The target is a bacterial Tat pathway signal sequence domain protein.

Target sequence: MAQDKPAAESAPKEAIDIELNKLEPGNNGCRAFMVMHNGTARTYSNLQLDLVVFDPKGIIVDQLAVDMAPLSAGKTMVKVFEIAGHDCGNFGRVLLNDVLTCKAGDAAVEHCIDLLVPTSRAPIGFIK

Starting binder: DLQVLRFTVPLDPGLTRREILALREEAAKRAKERFGLPDAVAVQRFVPDPDDPGGRRLEITLTTSNPDMDKAGVKAFLEAA

Folding the sequences together gives this model.
Amino acid sequence: MAQDKPAAESAPKEAIDIELNKLEPGNNGCRAFMVMHNGTARTYSNLQLDLVVFDPKGIIVDQLAVDMAPLSAGKTMVKVFEIAGHDCGNFGRVLLNDVLTCKAGDAAVEHCIDLLVPTSRAPIGFIK
Amino acid sequence: DLQVLRFTVPLDPGLTRREILALREEAAKRAKERFGLPDAVAVQRFVPDPDDPGGRRLEITLTTSNPDMDKAGVKAFLEAA
Repeated sequence: MAQDKPAAESAPKEAIDIELNKLEPGNNGCRAFMVMHNGTARTYSNLQLDLVVFDPKGIIVDQLAVDMAPLSAGKTMVKVFEIAGHDCGNFGRVLLNDVLTCKAGDAAVEHCIDLLVPTSRAPIGFIK
Repeated sequence: DLQVLRFTVPLDPGLTRREILALREEAAKRAKERFGLPDAVAVQRFVPDPDDPGGRRLEITLTTSNPDMDKAGVKAFLEAA
């Protein structure tokens, strides 16, 4: 009787989920509502994301650094920010291009881009 | 009920990438501390400098739900920067 063994054991998933939940008009721009879930054991004091914004034709129309910290271990939080000077209808997609800084306490955390899992409930995609 | 503060800071010519990252972090931190907004979300981008052709400024936008923020005091701070 042969024992079947999975080819690879799935590692416990540590992930930071980031959902583009909603876009709505703001004072002078487009407001983005991000629902963050920190599924890691770290509390982030700095989590600066490099976001590239495309129009519906796929042409880059903006690039932003957005800091999602503080982001407590195990918590779900809503982060709201405004992308100035744009109508929400002019967006086609958001790319999580890079993590510019990533710290827990005073310690740099490496490879935070690998932890981030973008999704979208908005009419536009949010990809890595 | 969300409030948005927006301001720019100058970018010295010749700053390295590392120096720009440090400036981004420090500028956002100081603004949040000055106005008591530790939970504001900071958004930053480069914008053209209207007073220096070919130059850039770092634009910082803070988004907060704090209804007690004194916009007059914030405006004076932003104009001095």

All structures and outcomes here come from computation, and none has been measured in an experiment.

## Step 1: V4Y, V43I, Q44I

Which is predicted to bind more strongly, this variant or the starting design? On the binder's strands, V4 rests on target E82, V43 on target L64, V66 and F81, and Q44 pairs its backbone with target A65.

The starting design, by a wide margin. I43 and I44 keep the old contacts, but Y4 only grazes E82, and binder R6 and R45 come off target A84. The larger side chains may unsettle the fit.

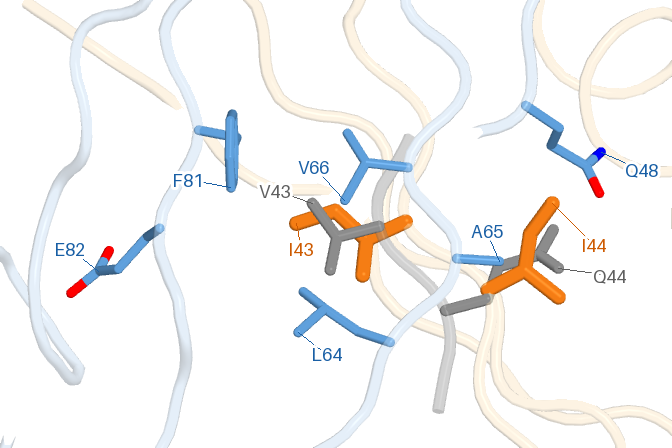
V43I and Q44I near target L64, A65, V66 and F81, with old side chains gray, new ones orange and target residues blue. Throughout, dashed lines are the polar contacts of just the one model drawn; the description keeps to bonds found in a majority of the models.

## Step 2: L2I, R45V, T63I

What effect are these mutations expected to have? Binder loop residue L2 touches target R31 and V80. Binder R45 forms a salt bridge with target D62, lies against L64 and A84, and hydrogen-bonds to the A84 backbone. Binder T63 touches target V80 and F81 and bonds to the E82 backbone.

Binding is expected to diminish greatly, and no reliable pose emerges. Valine and isoleucine cannot make the old side-chain hydrogen bonds, a plausible cause.

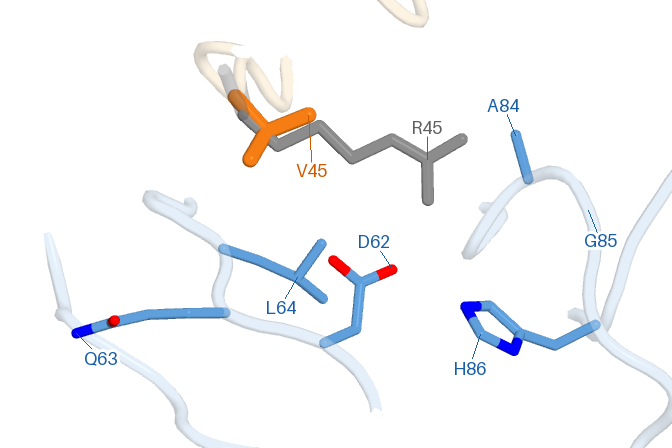
R45V laid onto the earlier pose, near target D62, L64 and A84.

## Step 3: A42V, Q44A, R45L

What does changing these neighbors do to predicted binding? In the binder's second strand, A42 and Q44 pair with the backbone of target D67 and A65, while R45 reaches target D62.

It sharply weakens predicted binding. The backbone pairing survives, but L45 merely rests against D62, without the salt bridge or the bond to target A84. Leaving that acid beside a greasy side chain may be costly.

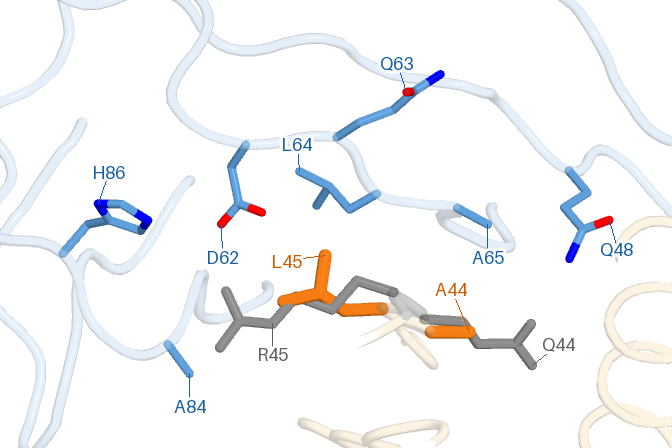
R45L and Q44A near target D62, L64, A65 and A84.

## Step 4: L2I, R6K, T63P

Might this variant be expected to bind more poorly? Binder L2 touches target R31 and V80, R6 touches target A84, and T63 sits on target V80 and F81.

Yes, far poorer binding is expected. I2 only brushes target N27, K6 and P63 have no stable partners, and binder R45 leaves target L64 and A84. Proline lacks a backbone NH and may distort the binder's third strand.

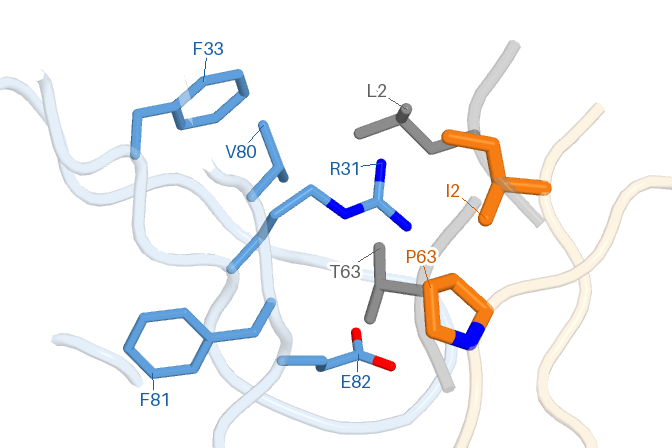
L2I and T63P near target R31, V80, F81 and E82.

## Step 5: Q44G

How does Q44G rank against the running best? Binder Q44 pairs with target A65 through its backbone.

The running best is predicted to bind more strongly. G44 keeps that bond, so the contacts do not explain the drop. The side chain itself seems to matter, perhaps in part by steadying the strand.

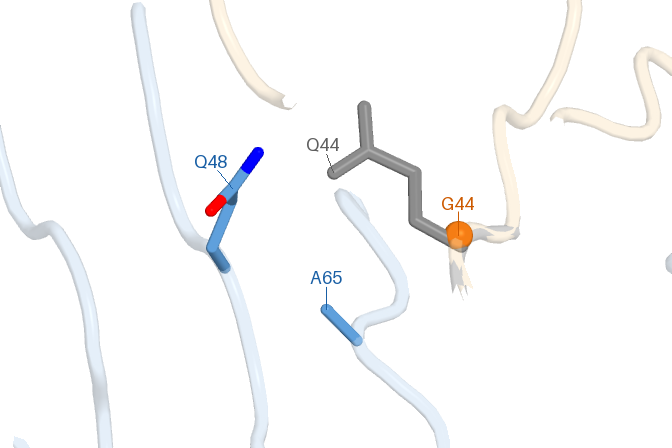
Q44G near target Q48 and A65.

## Step 6: R17K

What is the expected effect of R17K? In the binder's first helix, R17 only skims target D98.

Essentially none is expected. K17 has no lasting target contact, and there was probably little to lose.

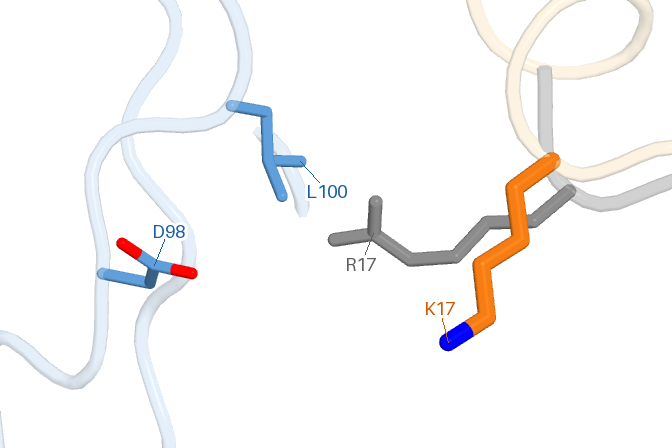
R17K near target D98 and L100.

## Step 7: D39I, A42L, E59V

What do these mutations do to predicted binding? Binder loop residue D39 has no stable partner, A42 pairs with target D67, and E59, in the third strand, grazes target A84.

They greatly weaken predicted binding. The model cannot place the binder with confidence, so contacts offer no explanation.

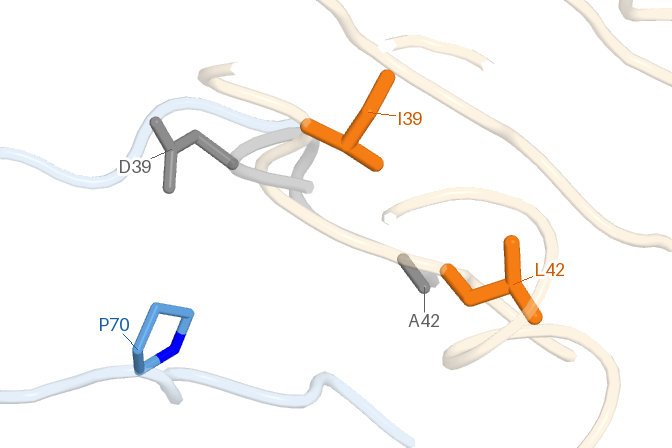
A42L and D39I laid onto the earlier pose, near target P70.

## Step 8: R17E

Might reversing this charge be expected to make binding poorer? Binder R17 lies just within reach of the acidic target D98.

No, predicted binding is similar. E17 makes no steady contact, while binder L21 settles on target L100. Charge at position 17 seems unimportant in this pose.

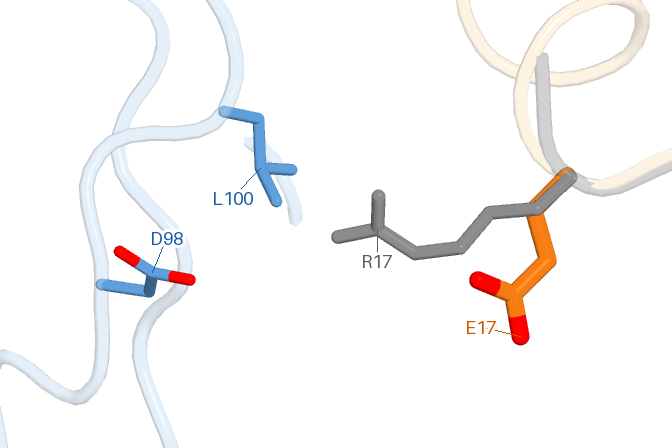
R17E near target D98 and L100.

## Step 9: R6M, L21H, Q44L

Which ranks higher, this variant or the running best? Binder R6 rests on target A84, helix residue L21 brushes target L100, and Q44 pairs with target A65.

The running best has the stronger predicted binding. H21 sits against L100 and L44 keeps the pairing, but M6 hardly reaches A84, and binder T63 loses its bond to target E82. Those losses may outweigh the gains.

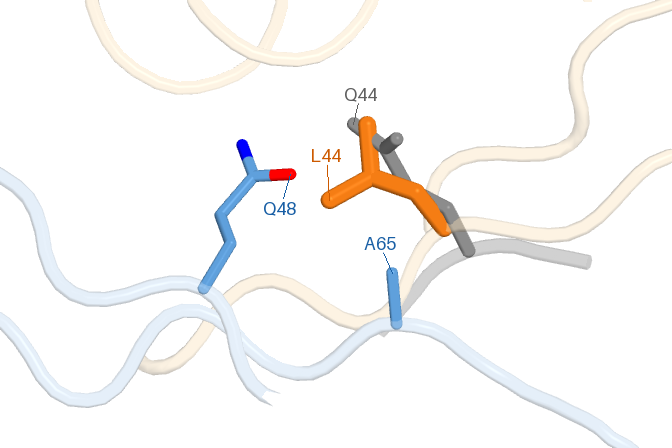
Q44L near target Q48 and A65.

## Step 10: F7M, E25A, A28V

What effect is expected here? Binder helix residue E25 forms a salt bridge with target K103. Binder F7, in the first strand, and A28, in the helix, have no steady target contacts.

Binding is expected to improve, and this becomes the running best. The salt bridge goes: A25 grazes target T101, V28 grazes target Q48 and D67, and M7 stays off the target. Binder L21 and R24 now lie against target L100, although binder V4 and R6 lose their contacts. The helix may seat better, but no single mutation can be credited.

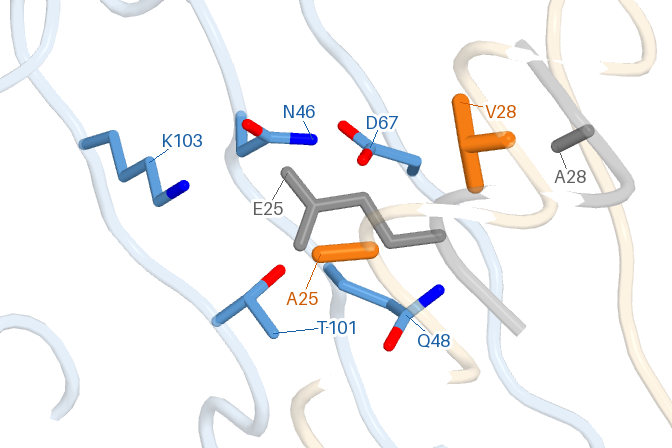
E25A and A28V near target Q48, D67, T101 and K103.

## Step 11: L58N

What does L58N do to predicted binding? Binder L58, in the third strand, has no stable contact with the target.

It greatly strengthens predicted binding and is carried forward. N58 stays off the target too, but the pose shifts. Binder V4 and R6 regain target E82 and A84, and R17 forms a salt bridge with target D50. Binder R24 loses its packing, and A42 its bond to target D67. The effect is presumably indirect, through how the binder sits.

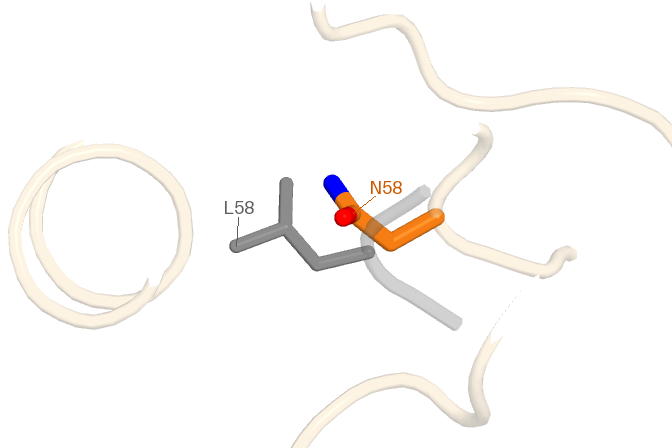
L58N, with no target residue close enough to draw.

## Step 12: D1Q, R17L, Q44F

Is this variant predicted to bind more poorly? Binder D1 now forms a salt bridge with target R31, R17 bridges to target D50 and touches Q63, and Q44 pairs with target A65.

Yes, poorer binding is expected. F44 keeps the pairing and lies against A65, but Q1 and L17 lose their partners. The missing charge pairs may contribute, as may the replacement of Q44.

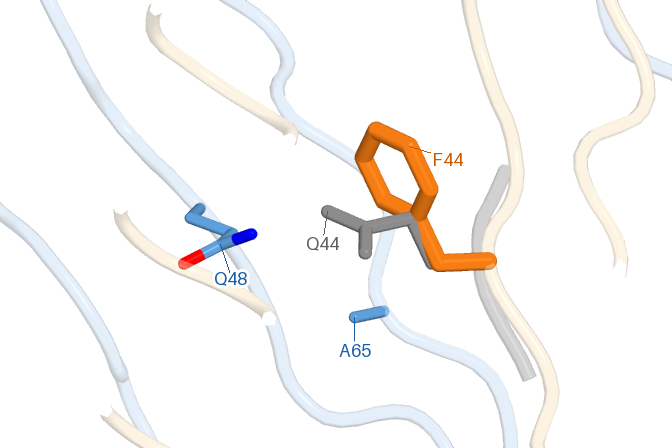
Q44F near target Q48 and A65.

## Step 13: R18V

How does R18V rank against the running best? Binder helix residue R18 forms a salt bridge with target D98, bonds to the backbone of V99 and L100, and rests on L100.

They look equivalent in the prediction, although V18 only brushes L100. Perhaps the arginine's bonds barely repay the cost of shedding water.

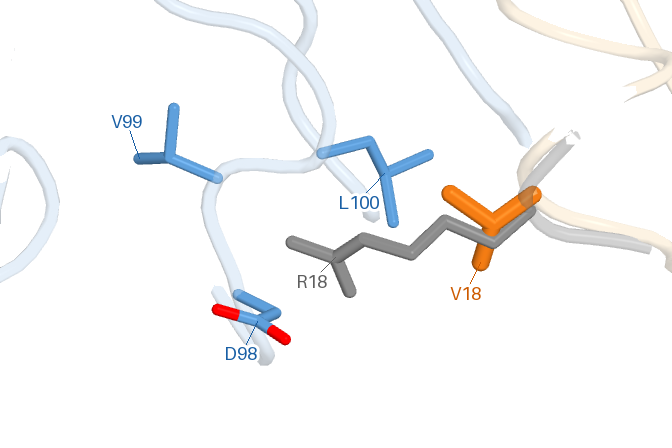
R18V near target D98, V99 and L100.

## Step 14: A22F, V41H, E59Q

What is the expected effect of these mutations? Binder A22 grazes target Q48 and T101, and E59 grazes target A84. Binder V41, in the second strand, nestles against target K79, V80 and F81.

Binding is expected to fall steeply. F22 rests on T101 and Q59 changes little, but H41 loses V80. Binder L2, V4 and E26 also lose contacts. A polar ring may suit this largely hydrophobic patch poorly, though bulky F22 could share the blame.

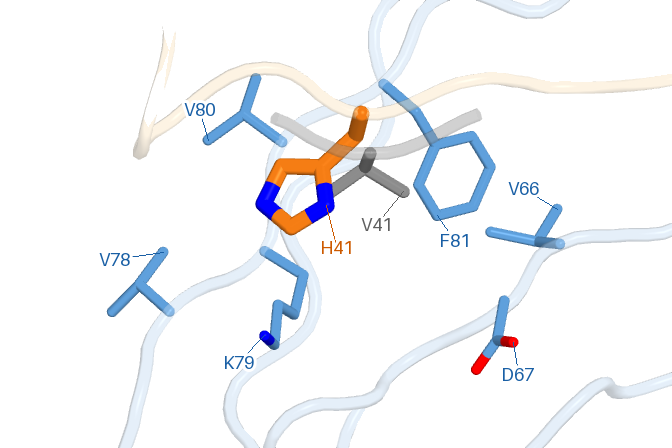
V41H near target K79, V80 and F81.

## Step 15: R18H

What does R18H do to predicted binding? Binder R18 engages target D98, V99 and L100.

Nothing notable; predicted binding holds steady. H18 keeps the packing and hydrogen bond with L100 but loses the salt bridge, which again appears dispensable.

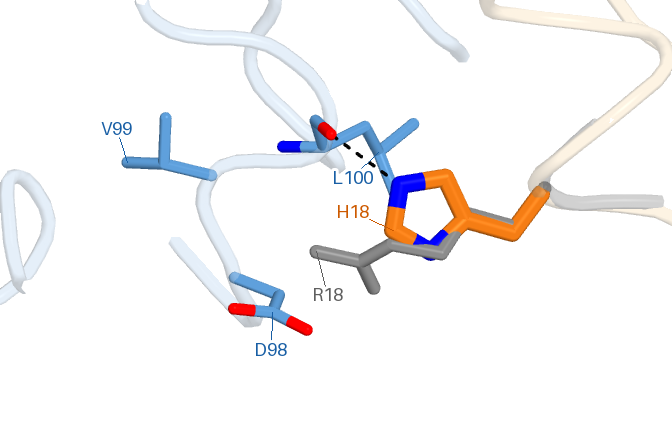
R18H near target D98, V99 and L100.

## Step 16: R6N, L21D, R45H

Might this variant be expected to bind more poorly? Binder R6 touches target A84, L21 bonds through its backbone to target Q48 and rests on A65, and R45 bridges to target D62.

Yes, much poorer binding is expected, with no dependable pose. Histidine probably lacks arginine's reach and charge, and aspartate may be unwelcome against A65.

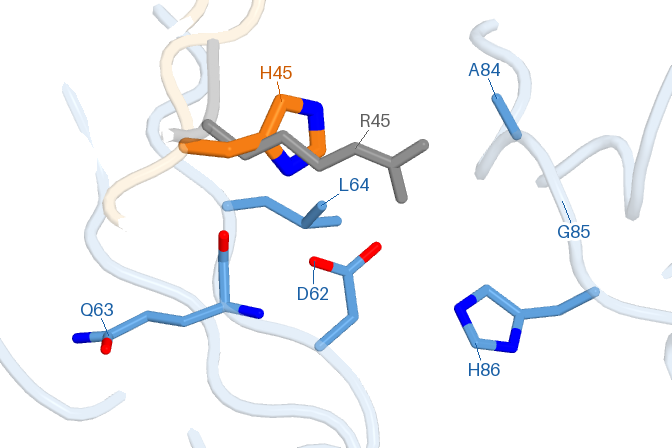
R45H near target D62, L64 and A84.

## Step 17: R17N, R45V, T61W

Which is predicted to bind more strongly, this variant or the running best? Binder R17 and R45 pair with target D50 and D62, while binder T61, in the third strand, skims target E82 and A84.

The running best is predicted to be far stronger, and the variant cannot be placed reliably. Losing the salt bridges or adding tryptophan's bulk could be responsible.

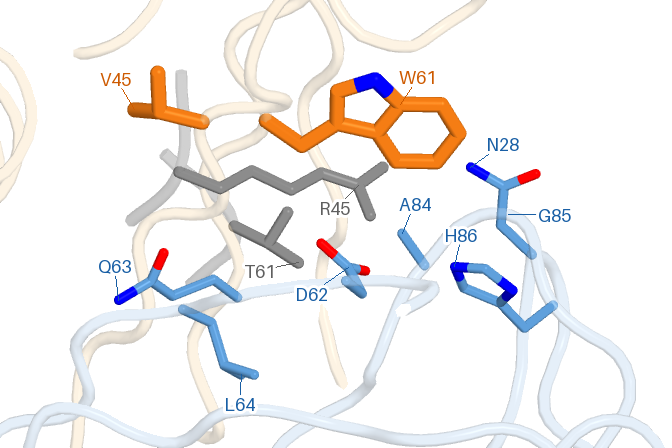
R45V and T61W near target D62, L64 and A84.

## Step 18: A42T

What effect is expected from A42T? Binder A42 now only brushes target A65, V66 and D67.

No real change is expected. T42 restores the backbone bond to D67, but binder K29 comes close to the like-charged target K103, which may offset it.

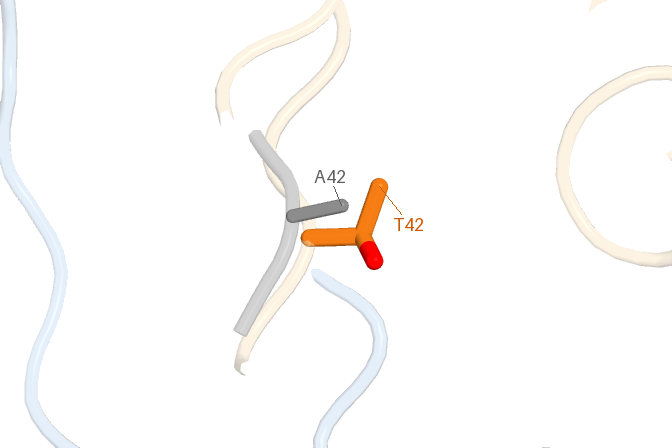
A42T, with no target residue drawn.

## Step 19: A22V, A25G, E26L

What do these helix mutations do to predicted binding? Binder A22 and A25 lightly touch the area around target Q48, and E26 forms a salt bridge with target K103.

Predicted binding holds steady. V22 rests on target L100, G25 grazes Q48, and L26 gives up the bridge and skims target N46. This stretch seems tolerant, unless gains and losses cancel.

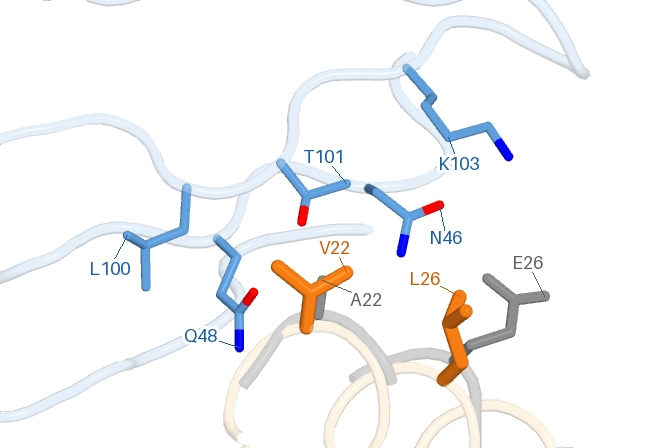
A22V and E26L near target N46, L100 and K103.

## What this target wants

The best design comes from step 11 and carries F7M, E25A, A28V and L58N. It has a confidently modelled interface and far stronger predicted binding than the start.

Final binder: DLQVLRMTVPLDPGLTRREILALRAEAVKRAKERFGLPDAVAVQRFVPDPDDPGGRRNEITLTTSNPDMDKAGVKAFLEAA

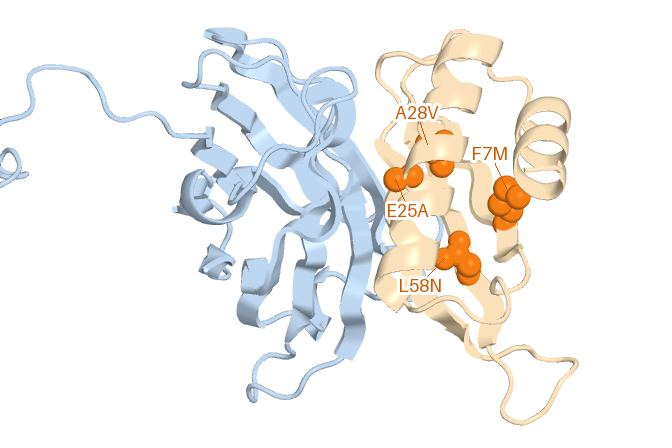
The final complex, with the target pale blue, the binder pale orange and the changed side chains as orange spheres.

The predictions favor a binder strand paired with the target's backbone at A65. The binder's compact, hydrophobic V41 and V43 cover target L64, V66, V80 and F81, with binder L2 and T63 alongside. Glutamine is favored at binder position 44 and arginine at 45, the latter facing target D62 and A84. Every variant replacing either fares worse, although only Q44G is tested alone.

Around this core, the predictions favor keeping binder V4 and R6 against target E82 and A84, L21 against target A65, and D1 and R17 opposite target R31 and D50, though this evidence comes from combined mutations. Salt bridges to target D98 and K103 look optional. Asparagine at binder position 58 is strongly favored without touching the target.

The predictions argue against glycine at binder position 44 and, less certainly, against proline at 63, histidine at 41 and large aromatic side chains at 4, 44 and 61.